The target is a colicin immunity domain-containing protein from Actinomycetes.

Target sequence: MAQQLKLVDALLNGSLSGPDFARAWLAERRESLNMGERLREPFDRALNQVFYAIEDYVIDPELREPGDMTDDDLVNCVAAARELIDGLRQ

Starting nanobody, numbered sequentially along the chain: QVQLVESGGGLVQAGGSLRLSCAASGFISRKGFIYWYRQAPGKEREWVAAISARGRNIEYADSVKGRFTISRDNAKNTVYLQMNSLKPEDTAVYYCYVEDDGEYWGQGTQVTVSA

Predicted structure:
């Protein structure tokens, strides 16, 4: 959780690009699987929204086609997930 | 429900090649990632490669980059791992893994690379 939130904040504040964010997120998710780490519902749902957004996001900009998810679209999806997480922290 | 069956493993000399297949039964995912992992005796499971459901995103572990190629054939519901320039260090049981509406592991296929 803490590392994923750091990645989210870095993307949203502009210090991490969309492609670098996507690669880091996927690497962190794979590491969480290896460590047997479990996330509490509903936090798991919010983090899965980021994962599914990255699935539709073509990481290499040179391979993108018209209609593909843009960097701005990725940022918007991640911001929405952050809002969901913030709403659950009460 | 998804069942995964790996095949294509075997004994090969260093420098050789093998092609692994992961056939999915009942699997109709258009989202998520399909992964190859491997596990040598006495060691923890290690990620090898990933391909997105549409095949547009592909990632490799540094230890195999340039030597292994992951691909998929959606018409056959099958993911492939082409392994070239094999080294004894690649000896392991190779598993495919799917993260979709659940977590699904295959039973594994043994790859043994002799010096």
């Amino acid at each position: 959780m803490a590392q994923q939130l750091k990645l989210v904040d870095a993307l949203l504040n502009g210090s991490l690009s969309g492609p670098d964010f996507a690669r880091a997120w996927l690497a962190e998710r794979r590491e969480s699987l290896n460590m047997g780490e479990r996330l509490r519902e509903p936090f798991d749902r919010a983090l899965n929204q980021v994962f599914y957004a990255i699935e539709d996001y073509v990481i290499d900009p040179e391979l993108r086609e018209p209609g593909d998810m843009t960097d701005d679209d990725l940022v918007n999806c991640v911001a929405a997930a952050r809002e969901l997480i913030d709403g659950l922290r009460q | 429900q998804v069942q995964l069956v790996e095949s294509g493993g075997g004994l090969v000399q260093a420098g050789g090649s093998l092609r692994l297949s992961c056939a999915a039964s009942g699997f109709i995912s258009r989202k998520g990632f399909i992964y190859w992992y491997r596990q040598a005796p006495g060691k923890e499971r290690e990620w090898v490669a990933a391909i997105s459901a549409r095949g547009r995103n592909i990632e490799y572990a540094d230890s195999v980059k340039g030597r292994f190629t992951i691909s998929r054939d959606n018409a056959k519901n099958t993911v492939y791992l082409q392994m070239n320039s094999l080294k004894p260090e690649d000896t392991a049981v190779y598993y495919c893994y799917v993260e979709d509406d659940g977590e699904y592991w295959g039973q594994g296929t043994q790859v043994t690379v002799s010096a």

All structures and binding effects here come from computation rather than measurement.

What does K31R do in the binder's CDR1, where lysine only grazes the target's E55? It is expected to make little difference. The arginine rests against the target's Y52, apparently to no advantage, and the starting design remains the baseline.

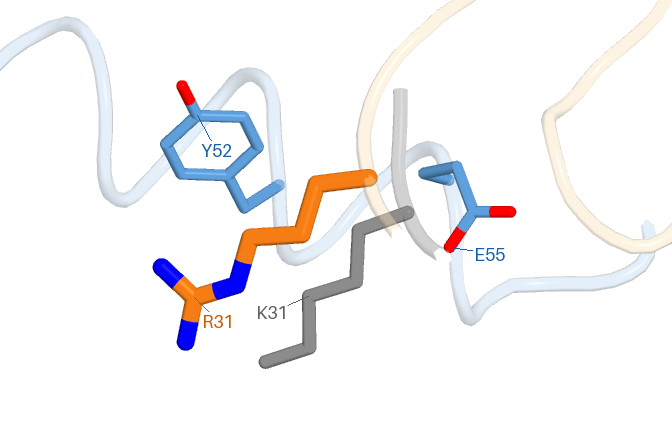
K31R beside the target's Y52 and E55, with the old side chain gray, the new one orange and target residues blue. Each close-up shows one of several predicted models, with close polar atoms joined by dashes; a bond that most other predictions lack is treated as absent in the text.

Can S52N make use of a CDR2 serine that has no steady hold on the target? Predicted binding stays about level, so the serine stays too. The longer asparagine does hydrogen bond to the backbone of the target's E55, but a new bond need not bring a net gain.

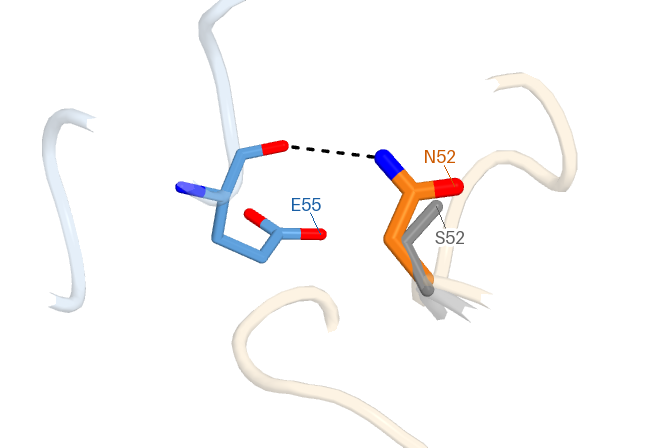
S52N near the target's E55.

How about I28T, at a CDR1 position with no lasting target contact? No real change is expected, and the baseline stands. Threonine also stays clear of the target, which probably explains the indifference.

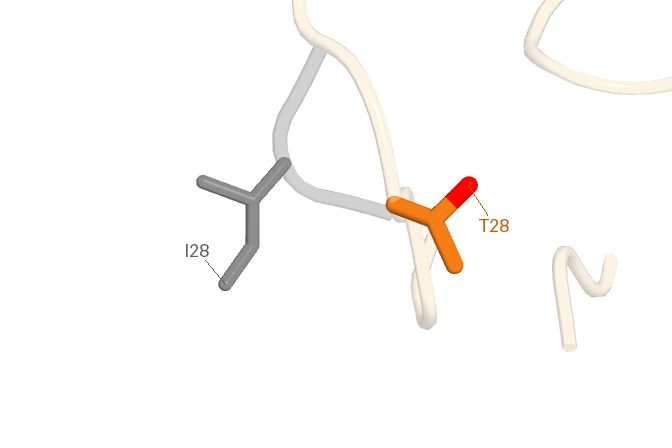
I28T, with the old binder overlaid on the new pose and no target residue near enough to draw.

What happens when N57V, E59W and E99W arrive together? In CDR2, N57 hydrogen bonds to the backbone of the target's Y57 and I59, and E59 forms a salt bridge with the target's R23. In CDR3, E99 pairs with the target's R29. The combination is expected to hurt and is dropped. It yields no reliable pose, and losing any of those polar links could be responsible.

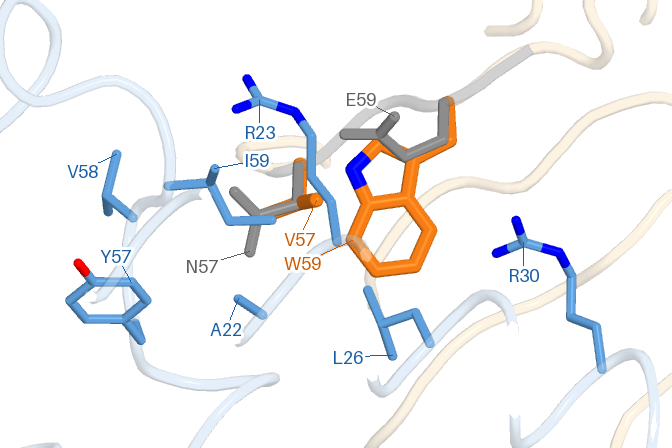
E59W and N57V overlaid on the baseline's pose, near the target's R23, Y57 and I59.

Is there room for G32D, where a CDR1 glycine brushes the target's F51 and E55? This mutation is expected to hurt, so glycine remains. The complex can no longer be modelled with confidence; plausibly, aspartate crowds a tight spot and brings negative charge too near the target's E55.

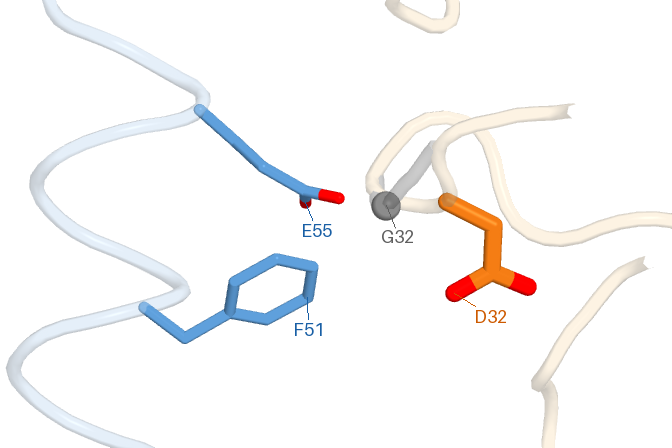
G32D by the target's F51 and E55.

Next door, the binder's F33 lies against the target's L26, F51 and E55. Can F33M do the same job? The prediction is that it hurts, and no dependable pose emerges. Methionine is hydrophobic, but it may need the ring's flat, rigid shape to fit this patch.

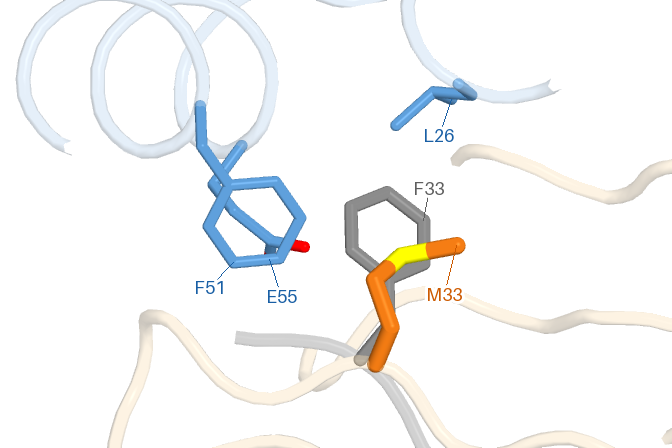
F33M among the target's L26, F51 and E55.

What if E99Y alone replaces the binder's salt bridge to the target's R29? Binding is expected to suffer, and the baseline holds. The pose is uncertain, but a bulky neutral ring seems a poor substitute for an acid facing arginine.

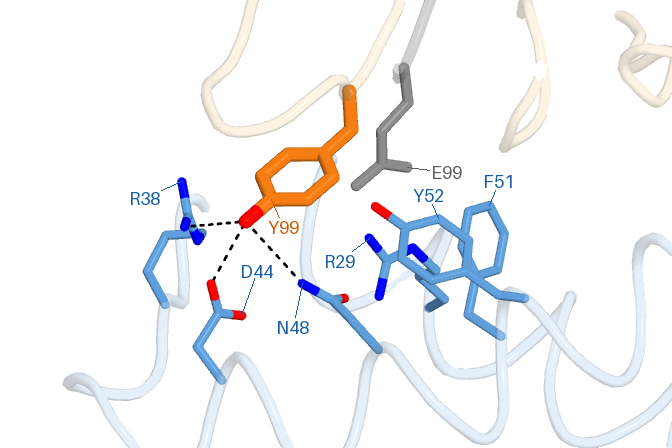
E99Y near the target's R29, F51 and Y52.

Then what of E59D, which keeps the charge of the glutamate that both leans on and pairs with the target's R23? It too is expected to hurt, leaving no trustworthy pose. Aspartate is one carbon shorter, so reach probably matters here as well as charge.

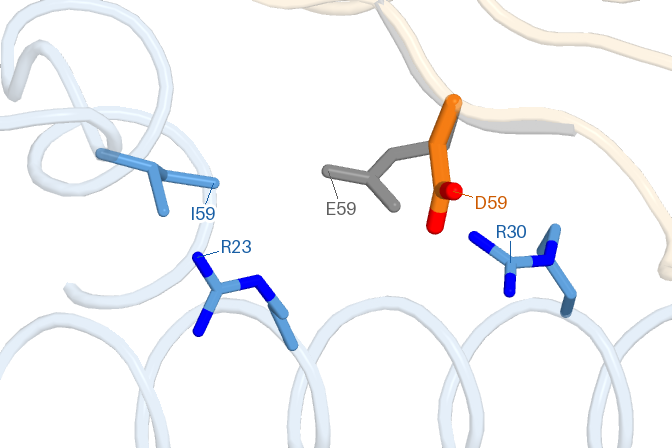
E59D with the target's R23, R30 and I59.

How do R54Y and N57D fare in CDR2? The binder's R54 forms a salt bridge with the target's D56, while its N57 bonds to the target's backbone. The pair is expected to hurt badly and is discarded. There is no convincing pose to inspect, but both mutations make the loop more negative beside an acidic stretch of the target, a likely mismatch.

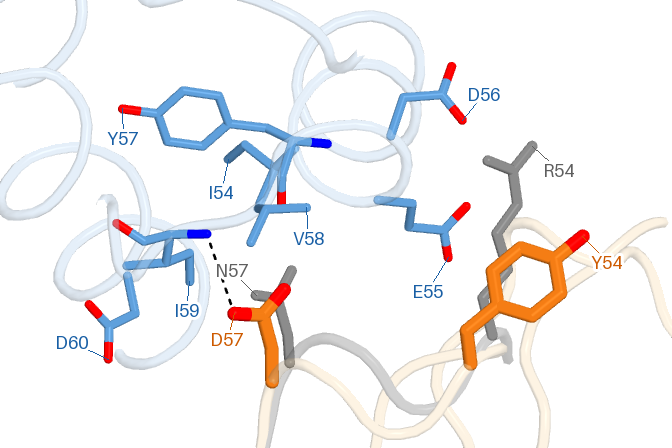
N57D and R54Y along the target's I54 to D60.

Would F33L suit the patch that phenylalanine covers, the target's L26, F51 and E55? It is expected to hurt a great deal, and the binder finds no reliable placement. Taken with methionine, this suggests that hydrophobicity alone is not enough, so F33 stays.

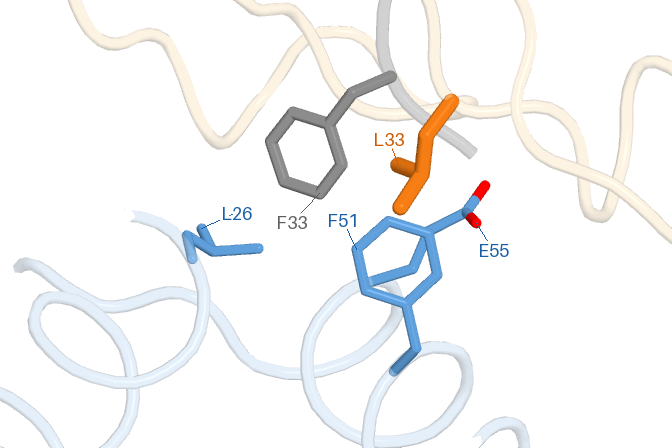
F33L facing the target's L26, F51 and E55.

What about K31R together with E103T in CDR3? The old residues only skim the target's E55 and L33, respectively. The expected effect is neutral, and neither is kept. Arginine now meets the target's Y52 and forms salt bridges with its E55 and D56, while threonine has no steady contact. Such exposed ion pairs may barely repay the cost of shedding water.

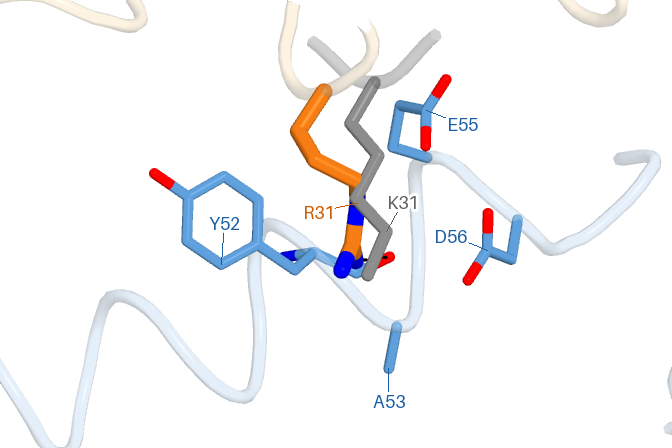
K31R near the target's Y52, E55 and D56.

Do R56K, E99D and E103Q matter when combined? The binder's R56 touches the target's V58 and pairs with its D68, E99 pairs with the target's R29, and E103 grazes its L33. Together they are expected to help, and they become the baseline. K56 keeps both contacts, D99 keeps its salt bridge and adds the target's F51, and Q103 settles against L33. The backbone of the binder's D100 also bonds to the target's Y52. A closer CDR3 fit may be the reason, though no single mutation can take the credit.

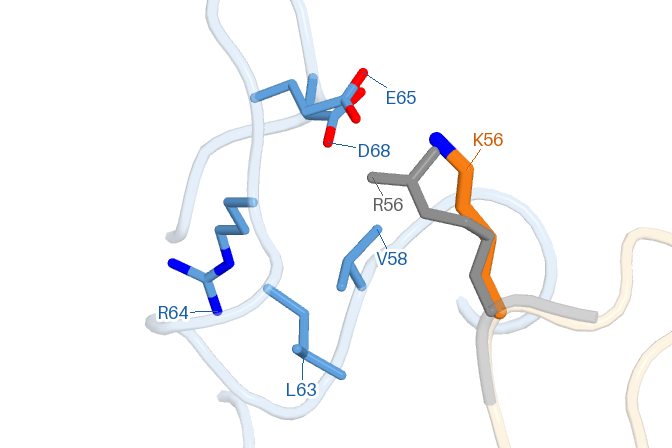
R56K with the target's V58, L63, E65 and D68.

Where do R30V, E59I and D99Y lead? The binder's R30, in CDR1, hardly reaches the target's E55, while E59 and D99 hold the target's R23 and R29, with D99 also on its F51. This set is expected to hurt severely and is rejected. No credible pose remains, and the loss of both acids is the likeliest cause, given the earlier single mutations.

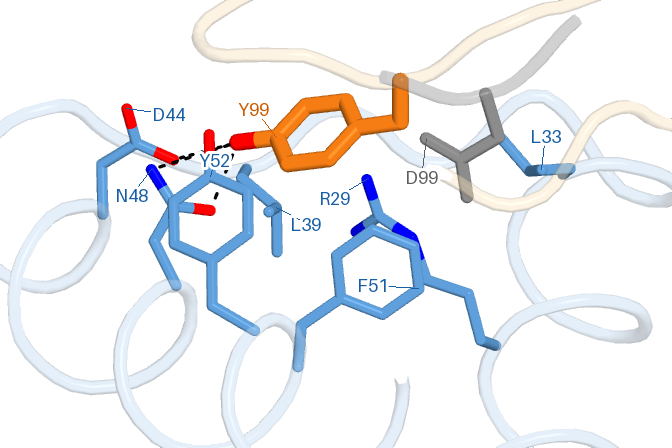
D99Y near the target's R29, F51 and Y52.

And R30H with S52N, replacing two binder residues that now each brush the target's E55? The pair is expected to help and joins the baseline. H30 makes no steady contact, but N52 lies against E55 and bonds to its backbone. The backbone of the binder's A53 also bonds to E55, and K56 reaches the backbone of the target's L63. CDR2 seems better seated, yet S52N alone was neutral earlier, so the gain may depend on R30H or on the altered baseline.

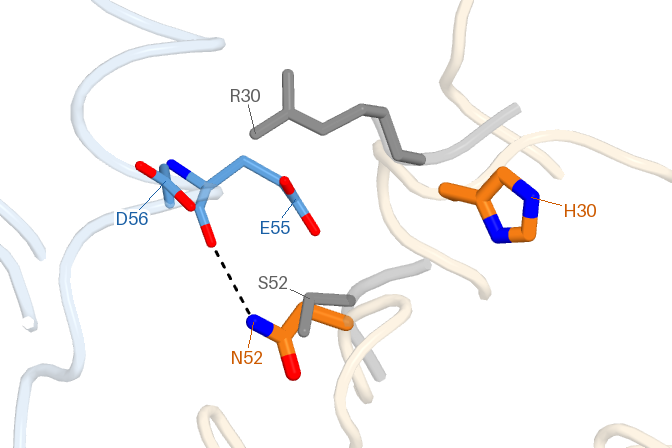
S52N and R30H near the target's E55 and D56.

What follows from F33W with D101N? The binder's F33 covers the target's L26, F51 and E55, and D101 in CDR3 hydrogen bonds to the target's Y52 through both backbone and side chain. These mutations are expected to hurt greatly and are set aside. Tryptophan keeps L26 and F51 but loses E55, N101 barely meets Y52, and several CDR2 contacts vanish. The larger ring may displace the neighboring loop, though D101N could share the blame.

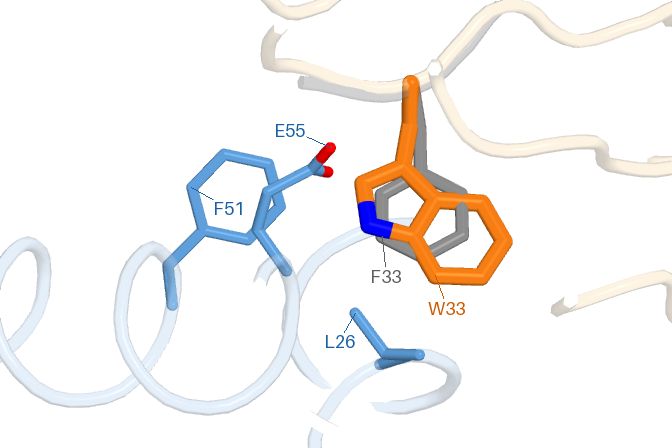
F33W against the target's L26, F51 and E55.

What does D100S do to a CDR3 residue whose backbone bonds to the target's Y52? It is expected to help, and it enters the baseline. Serine only grazes Y52, so the contacts do not explain the gain. One possibility is that it relieves repulsion in a run of three aspartates facing an acidic protein.

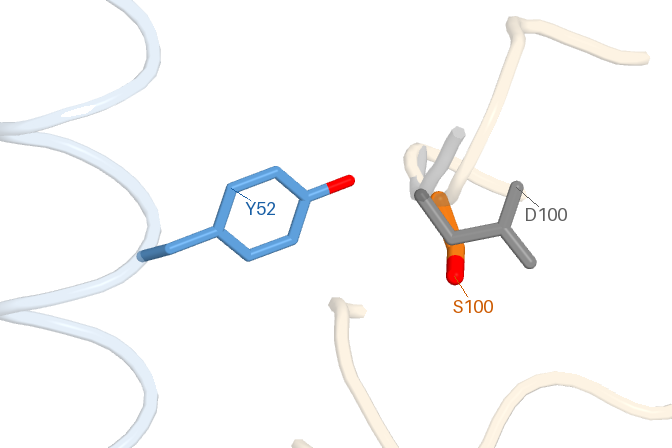
D100S beside the target's Y52.

Can the binder take G32V and D99P? The backbone of G32 now bonds to the target's E55, and D99 engages the target's R29 and F51. The pair is expected to hurt heavily, so the baseline is unchanged. Valine makes only glancing contacts and loses the bond, while proline keeps F51 but gives up the salt bridge. Either loss, or strain in the loops, could account for the drop.

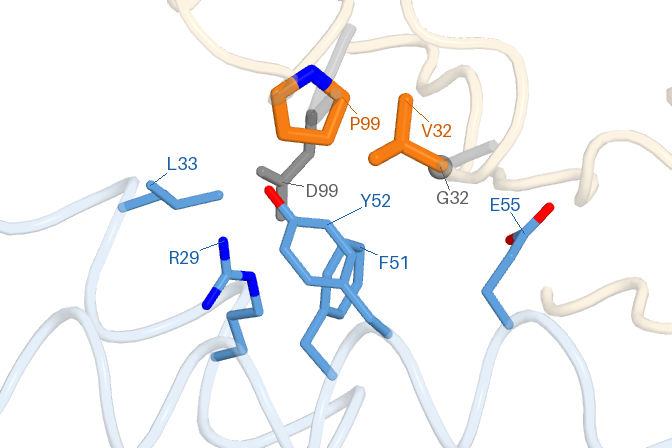
D99P and G32V near the target's R29, F51 and E55.

How does CDR3 respond to D101F and Q103Y, where aspartate hydrogen bonds to the target's Y52 and glutamine rests on its L33? They are expected neither to help nor to hurt appreciably, and are not adopted. F101 keeps the backbone bond and lies against Y52, while Y103 touches the target's L33 and R38. The added packing may simply offset the lost side-chain bond.

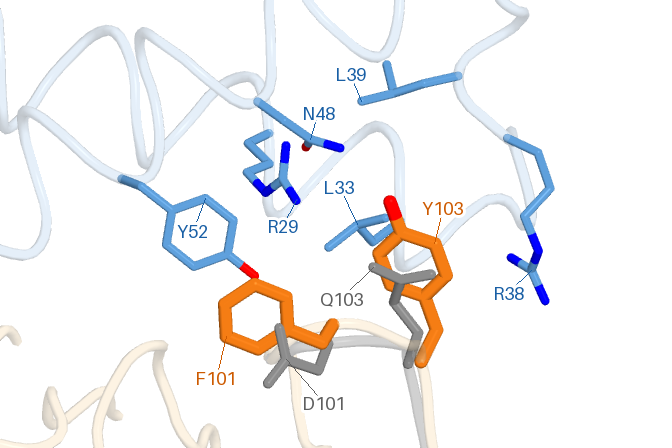
Q103Y and D101F near the target's L33, R38 and Y52.

The best design overall is therefore the baseline carrying R30H, S52N, R56K, E99D, D100S and E103Q, which is predicted to bind far better than the start, with a confidently modelled interface.

Its sequence is: QVQLVESGGGLVQAGGSLRLSCAASGFISHKGFIYWYRQAPGKEREWVAAINARGKNIEYADSVKGRFTISRDNAKNTVYLQMNSLKPEDTAVYYCYVDSDGQYWGQGTQVTVSA

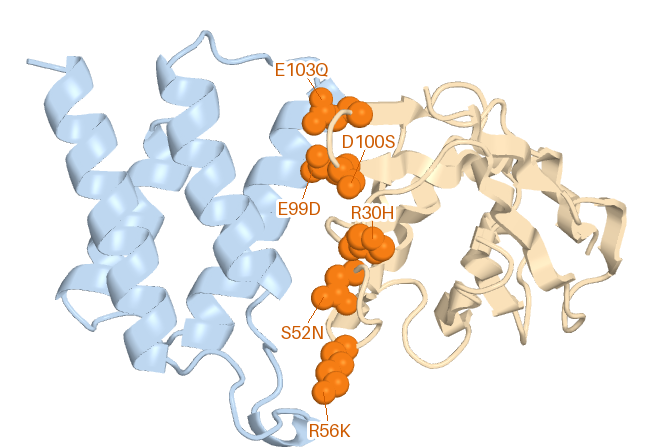
The final complex, with the target pale blue, the binder pale orange and side chains that differ from the start as orange spheres.

So what does this target want from a binder? The predictions favor phenylalanine at binder position 33, over the target's L26 and F51, with glycine at 32 beside it. They favor two acids facing the target's arginines: glutamate at 59 for R23, where the full length seems necessary, and aspartate or glutamate at 99 for R29.

In CDR2, the favored design uses asparagines at 52 and 57 to bond to the target's backbone, and the basic R54 and K56 to pair with the target's D68 and E65. In CDR3, it has D101 bonding to the target's Y52, a small neutral serine at 100, and Y97 and Q103 on the target's L33. The binder's Y35 and W47 rest on the target's R30, though no trial tests them.

The predictions argue against aliphatic replacements for the binder's F33, a side chain at 32, shortening E59 and removing the acid at 99. Tryptophan at 33 and a more negative CDR2 also look unfavorable, though those were tried only in combinations. Extra contacts at the edges, as at binder positions 31 and 103, bring no predicted gain in the trials that leave the core untouched.